# A nanobody against the helical face of a DUF4296 protein

The starting design is a 126-residue nanobody (VHH) that lays its third binding loop, CDR3, across the helices of a DUF4296 domain-containing protein from Candidatus Uhrbacteria.

Target sequence: MNKLILSLAAVSFLGAGCFSQPSDSITPEPIAAPPQEVPSATVPVMNSAAKTESLNLMLEVGQLLIDASTAGVDATQLSAWEEEGYVGSRAIRDEDYEAAVTAFTGLRAKLVAAIAAAQ

Starting design: EVQLQASGGGLVQAGGSLRLSCAASGRIFDNYAMAWFRQAPGKEREFVTAISLSDGSTSYTDSVKGRFTISRDNAKNTVYLEMNSLKPEDTAVYYCATMPNYKYFTPSREEWYVYWGQGTQVTVSS

The predicted pose of the binder on its target:
Amino acid sequence: MNKLILSLAAVSFLGAGCFSQPSDSITPEPIAAPPQEVPSATVPVMNSAAKTESLNLMLEVGQLLIDASTAGVDATQLSAWEEEGYVGSRAIRDEDYEAAVTAFTGLRAKLVAAIAAAQ
Amino acid sequence: EVQLQASGGGLVQAGGSLRLSCAASGRIFDNYAMAWFRQAPGKEREFVTAISLSDGSTSYTDSVKGRFTISRDNAKNTVYLEMNSLKPEDTAVYYCATMPNYKYFTPSREEWYVYWGQGTQVTVSS
């Protein structure tokens, strides 16, 4: 029966099992090759430019929220768009400036369209 | 990058006063707002007060109105919080924060604040 201890493993390989150990580097990196831009020099410049752009877009979205309110856009819709703005500001706090630019650019387009429709 | 340093906390008896300072070490533009938030032990962080750098308007949570005053020294890039008539329930870590200021973002929503200082402890004993 203690011999069964061997088999404990049986089941567990258990144990193990999940041992993959160390995460390996085999993580596929795959992937996703992104849009490869490339030039190494772009990384730092793009991050700095994206930071400035995200802050400017945040200011622009803020003015557009006021303009949409003045144009009579529905208050429930404005509240929902304010919450979409939180996605952008959280991305700035997390220093994910490209995500912030994406979020605010999308929100800007919605606000511009809504203001135009209300005129 | 803007860095914020909060200071001036300490231990004080109920009824006493303290002044907190929040100094910014980068450029803060006229279109920003600066605020104080606080977090008491075991509670969520809450808004205390804010000042708009564009027009100087202020906002206060109800529990501090008449006791706390926010002000700005433009020459020193510093915001102050004068706290008078302190109560034990004012005990908290006080944080300063800043955001691009505009009117539709309500100053009480911490989600809009993109730069935060480290806190300074205020303890009010009874």

All structures here are computed models, and all binding outcomes are predictions drawn from them, not measurements. Numbering runs sequentially along each chain and follows no antibody scheme.

In CDR3, Pro100 rests on target Met58 and Leu59, Tyr102 on Gly62, Lys103 on Ile66 and Phe105 on Leu65. Binder Glu111 lies against target Tyr86 and makes a backbone hydrogen bond to Ser89. Trp112 covers target Met58, Gly85, Tyr86 and Glu82, hydrogen bonding to the last, while Val114 meets target Met58, Ser89 and Ile92. From the framework, Glu1 forms a salt bridge with target Lys51, and Trp116 touches target Arg93, which also lies near the like charge of binder Arg45.

Each trial makes replacements in the current lead, the best binder design so far.

## 1. Tyr102 to Leu, Tyr104 to Thr, Tyr113 to Glu

Against the starting design, this variant loses heavily on predicted affinity. Beforehand, Tyr102 covers target Gly62, Tyr113 grazes target Arg93 and Tyr104 has no steady partner. With these CDR3 rings gone, the binder cannot be placed reliably, and no single replacement can be blamed.

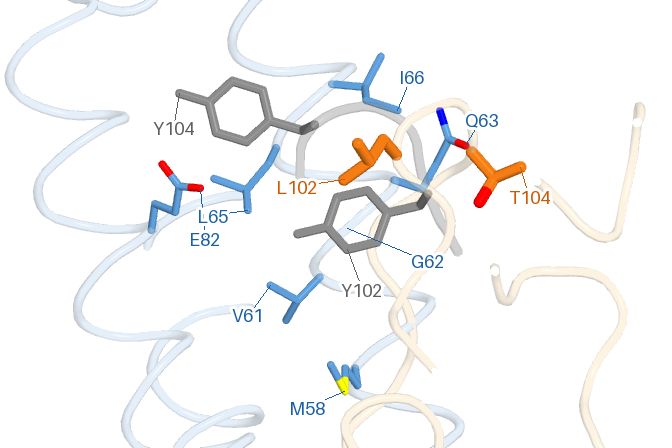
Tyr102 to Leu and Tyr104 to Thr are overlaid on the earlier pose near target Gly62, Leu65 and Ile66, with old side chains gray, new ones orange and target residues blue. In every panel, a dashed line is a polar contact in that particular model; a bond that most other predictions lack is treated as absent in the text.

## 2. Pro100 to Phe

Modeling this replacement suggests poorer binding to the target. Proline sets a compact ring against target Met58 and Leu59 and restrains the CDR3 backbone. Phenylalanine is also nonpolar, so size or backbone shape may be the issue, though the variant's pose is uncertain.

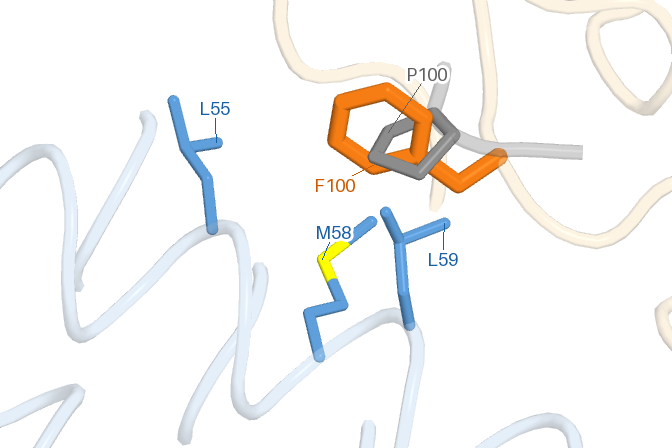
Pro100 to Phe is shown beside target Leu55, Met58 and Leu59.

## 3. Leu53 to Trp, Tyr102 to Phe, Arg109 to Tyr

The computed effect of these replacements is unfavorable for binding. Leu53, in CDR2, has no regular contact, Tyr102 lies on target Gly62, and Arg109, in CDR3, only brushes target Tyr86. No dependable pose shows what the new aromatic side chains do, and the starting design remains the current lead.

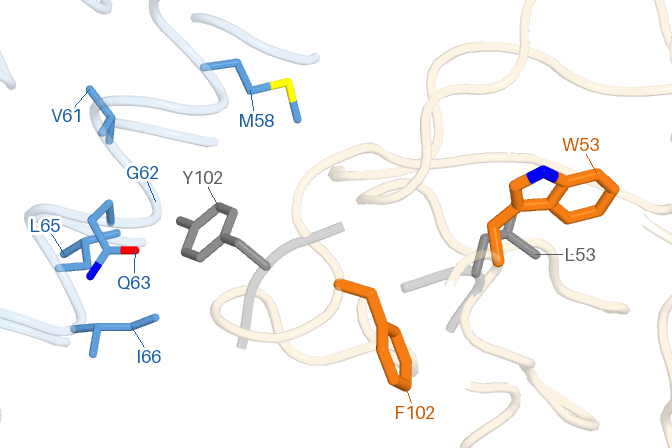
Tyr102 to Phe and Leu53 to Trp are overlaid on the earlier pose, with target Gly62, Gln63 and Ile66.

## 4. Tyr102 to Val, Lys103 to Arg, Arg109 to Lys

With these replacements, the binder is predicted to bind far better. Val102 keeps the contact with target Gly62 and adds Leu59, a natural partner for a small branched hydrocarbon. Arg103 stays on target Ile66, and Lys109 remains at the fringe of target Tyr86.

The pose shifts. Binder Tyr104 now lies on target Ile66 and hydrogen bonds to Glu82, while Glu111 gains a backbone hydrogen bond to target Arg93. Binder Arg45 is no longer close to that arginine, and Phe105 leaves target Leu65. The gain plausibly comes from this reseating, though no replacement is isolated. All three are carried forward in the current lead.

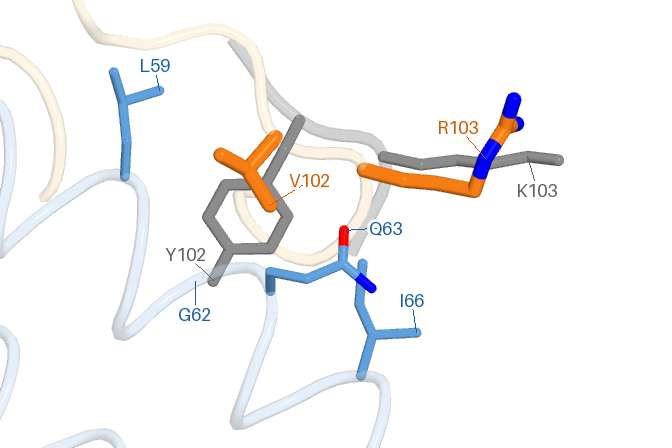
Tyr102 to Val and Lys103 to Arg appear near target Leu59, Gly62 and Ile66, with the old binder overlaid on the new pose.

## 5. Ala33 to Val, Val102 to Tyr, Lys109 to Arg

This variant's predicted affinity is much lower than the current lead's. Position 33, in CDR1, has no steady contact before or after. Tyr102 gives up target Leu59 but hydrogen bonds to the Gly62 backbone, and Arg109 leans on and hydrogen bonds to target Tyr86.

As the pose moves, however, the hydrogen bonds from Tyr104 to target Glu82 and from Glu111 to target Arg93 disappear, and binder Arg45 again approaches Arg93. New local bonds apparently need not repay what is lost elsewhere.

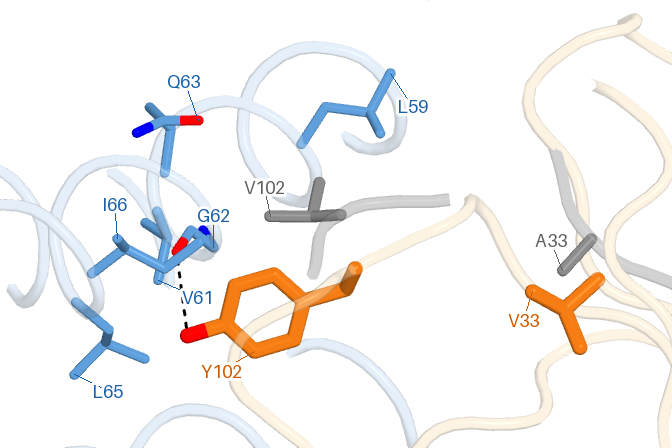
Val102 to Tyr and Ala33 to Val are shown with target Leu59, Gly62 and Ile66.

## 6. Val102 to Ala, Phe105 to Pro, Val114 to Asn

When these replacements enter the current lead, modeled binding is greatly weakened. The original side chains together cover target Met58, Leu59, Gly62, Ser89 and Ile92. Alanine shortens the reach, proline constrains the loop, and asparagine brings an amide to a largely nonpolar patch. Any could contribute, since the new arrangement is unresolved.

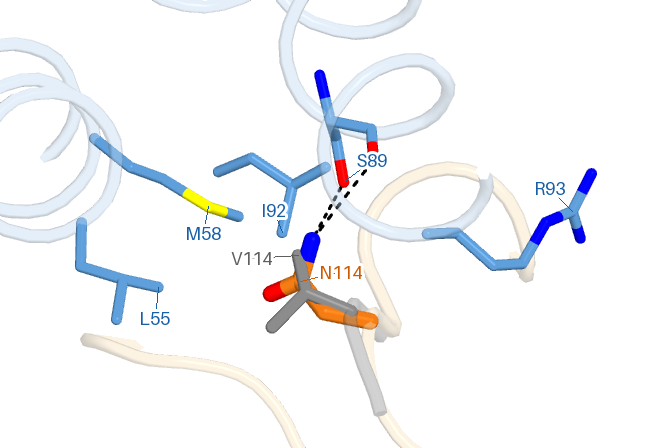
Val114 to Asn is shown beside target Met58, Ser89 and Ile92.

## 7. Asn31 to Leu, Arg103 to Lys, Tyr104 to Asp

Against the current lead, this variant loses by a wide margin on computed affinity. Asn31, in CDR1, only skims target Leu59, and Arg103 rests on Ile66. Tyr104 spans target Leu65, Ile66 and Glu82, so aspartate would remove a broad contact and might put a negative charge beside Glu82. Without a trustworthy pose, that remains an inference.

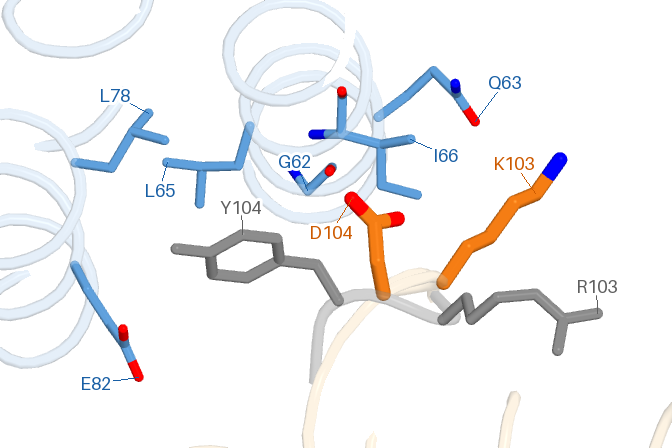
Tyr104 to Asp and Arg103 to Lys are overlaid on the earlier pose near target Leu65, Ile66 and Glu82.

## 8. Asn31 to His, Tyr104 to Ile, Phe105 to Val

Modeling this set suggests much poorer binding. His31 settles on target Leu59, but Ile104 touches Gly62 in place of tyrosine's partners and has no hydroxyl for Glu82. Position 105 moves from target Met58 and Gly62 to Glu82.

In the altered pose, binder Thr106 hydrogen bonds to Glu82 and Trp112 reaches Leu65, while Glu111 loses its bond to target Arg93. The new contacts seem a poor substitute for those of the aromatic rings.

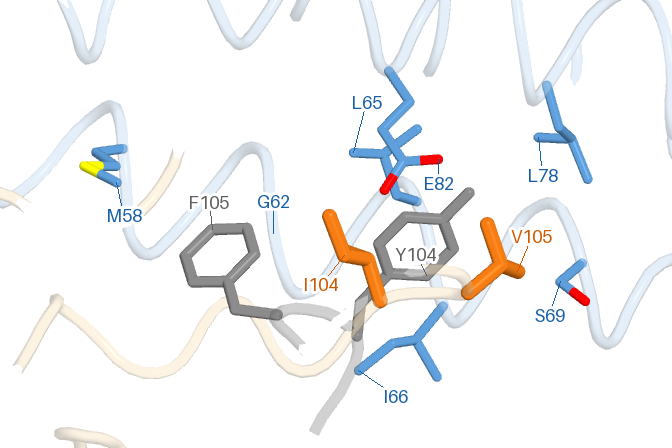
Tyr104 to Ile and Phe105 to Val are shown among target Met58, Gly62, Leu65 and Glu82.

## 9. Tyr32 to Trp, Lys109 to Asn, Tyr115 to Pro

The predicted effect of these replacements is strongly unfavorable. In the current lead, target Leu55 supports Tyr115 of CDR3 and lightly touches Tyr32 of CDR1, while Lys109 scarcely reaches target Tyr86. Proline might distort the base of CDR3, but the modeled complex is too uncertain to show a cause.

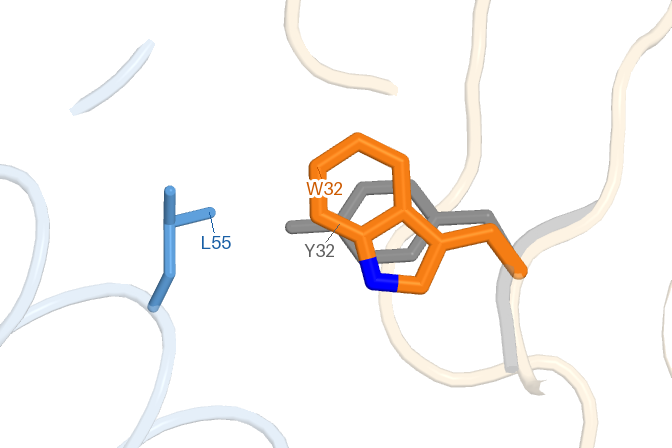
Tyr32 to Trp is overlaid on the earlier pose beside target Leu55.

## 10. Met99 to Val, Lys109 to Arg, Val114 to Ile

With these CDR3 replacements, the binder is expected to bind far worse. Met99 has no stable target contact, Lys109 is marginal, and Val114 sits on target Met58, Ser89 and Ile92. Each replacement keeps its chemical class, yet no clear pose emerges, and the contacts do not explain the loss.

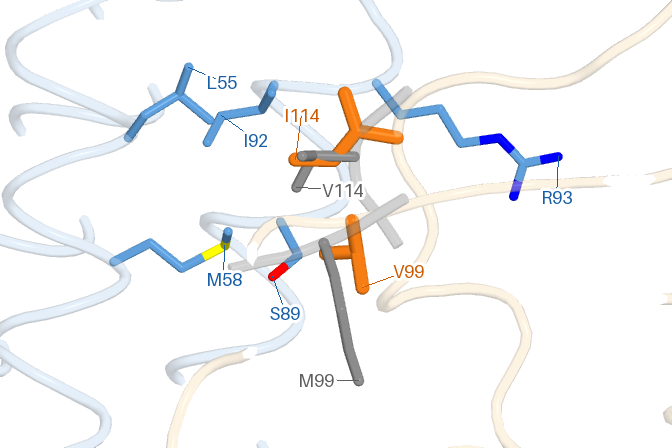
Val114 to Ile and Met99 to Val are shown with target Met58, Ser89 and Ile92.

## 11. Trp112 to Val

This variant's computed affinity is far lower than the current lead's. The indole spreads over target Glu82, Gly85 and Tyr86, whereas valine reaches only Tyr86. The binder shifts and Phe105 gains target Leu65, but Tyr104 loses its hydrogen bond to Glu82, and Glu111 and Tyr113 lose their backbone bonds to target Arg93. A broad ring over the surface left open by glycine probably helps seat the whole loop.

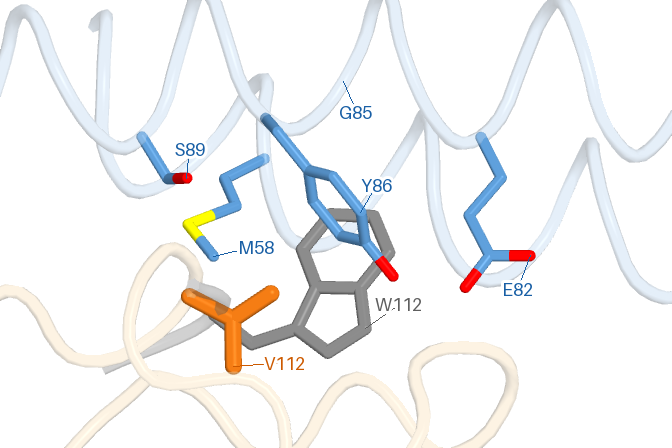
Trp112 to Val is shown against target Glu82, Gly85 and Tyr86.

## 12. Phe105 to Lys, Glu111 to Trp, Tyr115 to Met

When these replacements are introduced, predicted binding is sharply weakened. Phe105 had covered target Met58 and Gly62, Tyr115 had touched Leu55, and Glu111 had lain on Tyr86 with backbone bonds to Ser89 and Arg93. A charge on nonpolar surface or extra bulk beside those bonds could be costly, but the variant has no reliable placement.

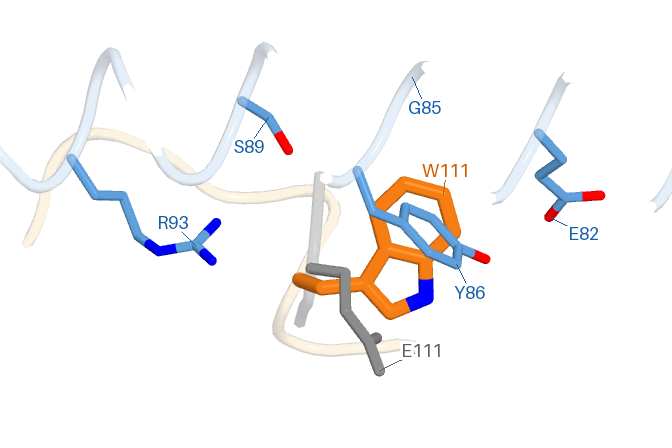
Glu111 to Trp is overlaid on the earlier pose near target Tyr86, Ser89 and Arg93.

## 13. Val114 to Ile

Against the current lead, this variant wins on predicted affinity and is carried forward. The pose adjusts, but the side chain still meets target Met58, Ser89 and Ile92, so its extra carbon may simply fill that space better. The loss in trial 10 therefore probably arises from the other replacements or from the combination.

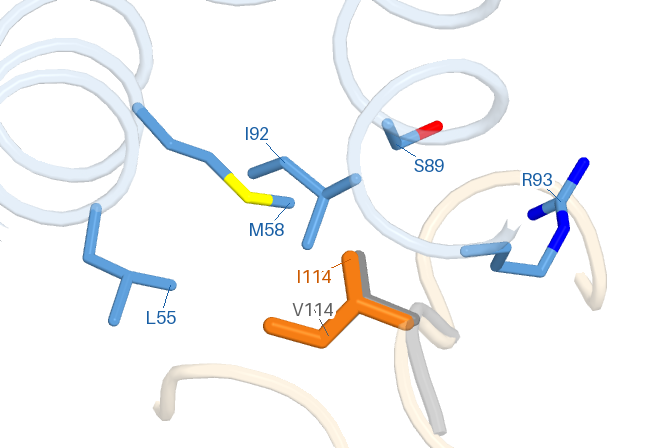
Val114 to Ile appears beside target Met58, Ser89 and Ile92, with the old binder overlaid on the new pose.

## 14. Ser108 to Asn

Modeling this replacement suggests much poorer binding. Neither side chain at this CDR3 position steadily touches the target, yet the pose changes and Tyr104 loses its hydrogen bond to target Glu82. An indirect effect on loop shape is plausible.

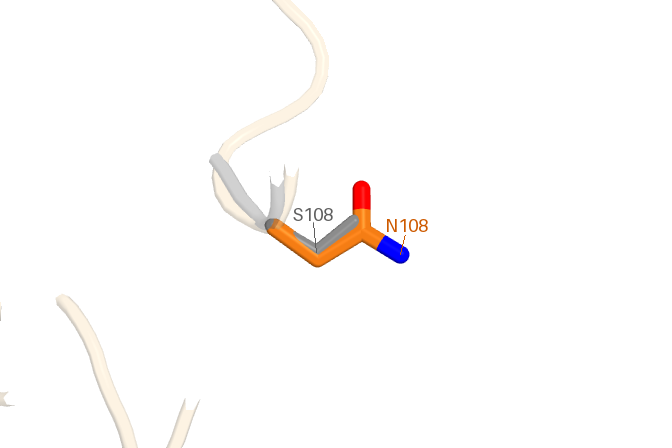
Ser108 to Asn appears with the old binder overlaid on the new pose and no target residue near enough to draw.

## 15. Ala33 to Ile

The computed effect of this replacement is favorable for binding, and Ile33 joins the current lead. Neither residue makes a lasting target contact, so contacts do not explain the gain, though the pose shifts. Valine here belonged to a losing variant in trial 5, but was not tested alone.

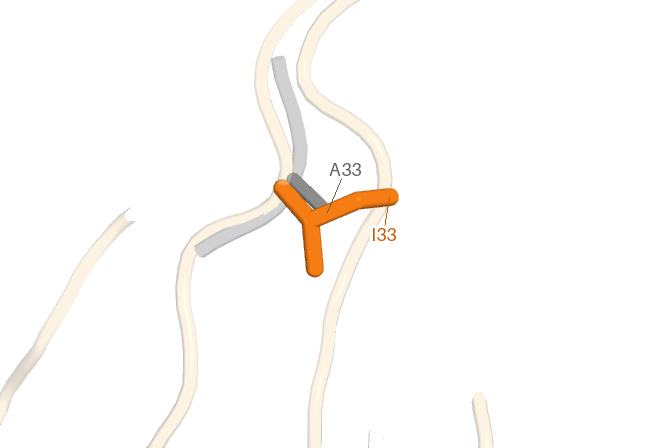
Ala33 to Ile is shown with no target residue close enough to include.

## 16. Pro100 to Ala

With this replacement, the binder is predicted to bind far worse. Proline fits against target Met58 and Leu59, while alanine hardly reaches Leu59. As the binder moves, Val102 loses target Leu59, Ile114 loses Ser89, and Tyr113 loses its backbone bond to Arg93. Since larger and smaller side chains both fare worse, proline's particular shape and rigidity appear to matter.

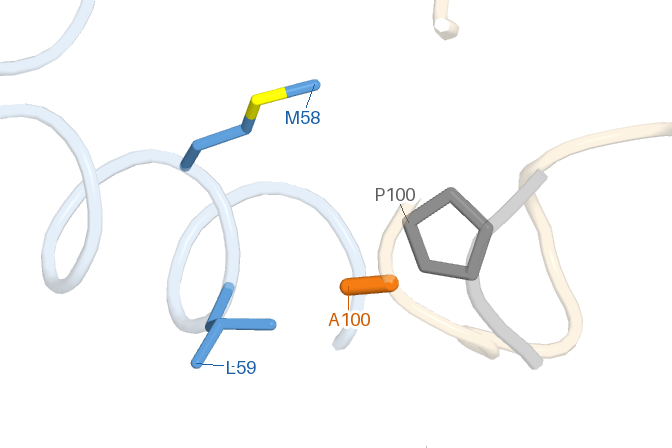
Pro100 to Ala is shown beside target Met58 and Leu59.

## 17. Trp112 to Met

This variant's expected affinity is lower than the current lead's. Tryptophan now covers target Leu65, Gly85 and Tyr86, whereas methionine meets Met58, Tyr86 and Ser89. In the shifted pose, binder Val102 trades Leu59 for Met58, Tyr104 gains Gly62, and Phe105 leaves Met58 and Gly62 for Leu65. Like valine, methionine misses Gly85, which suggests a preference for a broad, flat side chain.

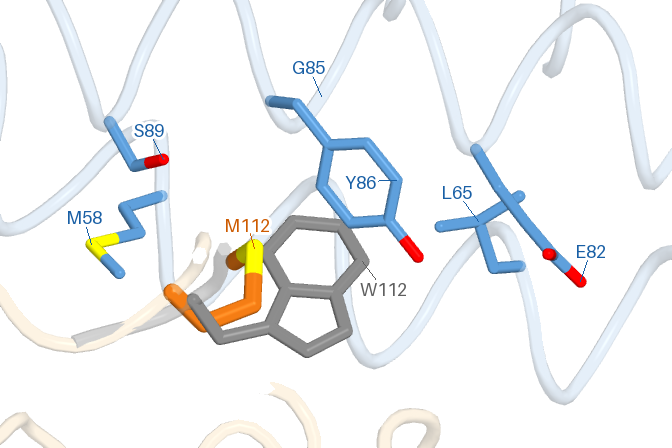
Trp112 to Met is shown among target Met58, Leu65, Gly85 and Tyr86.

## The resulting design

The best design overall comes from trial 15: EVQLQASGGGLVQAGGSLRLSCAASGRIFDNYIMAWFRQAPGKEREFVTAISLSDGSTSYTDSVKGRFTISRDNAKNTVYLEMNSLKPEDTAVYYCATMPNVRYFTPSKEEWYIYWGQGTQVTVSS

It carries Ala33 to Ile, Tyr102 to Val, Lys103 to Arg, Arg109 to Lys and Val114 to Ile. Its interface is modeled with confidence, and it is predicted to bind far better than the start.

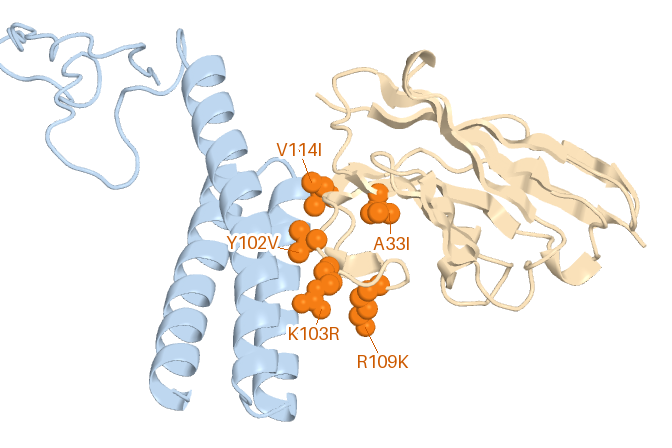
The whole final complex shows the target in pale blue and the binder in pale orange, with side chains that differ from the start as orange spheres.

## What this target wants from a binder

The predictions favor a CDR3 that fits nonpolar side chains closely against the helices. Proline at binder position 100 suits target Met58 and Leu59, tryptophan at 112 covers Gly85 and Tyr86, and isoleucine at 114 fits Met58, Ser89 and Ile92. Val102, Arg103 and Lys109 are favored as a set, and Ile33 appears to help indirectly.

The favored pose also keeps aromatic rings at 104 and 105, over target Leu65 and Ile66 and over Met58 and Gly62, respectively. Its polar links run from binder Tyr104 to target Glu82, from Glu1 to Lys51, and through backbone bonds from Glu111 to Ser89 and Arg93 and from Tyr113 to Arg93.

The predictions argue against replacing Pro100, shrinking Trp112 or stripping the rings from 104 and 105, though those rings were changed only in combinations. They also warn against replacements that disturb the Tyr104 hydrogen bond, even from a position such as 108 that makes no steady contact with the target.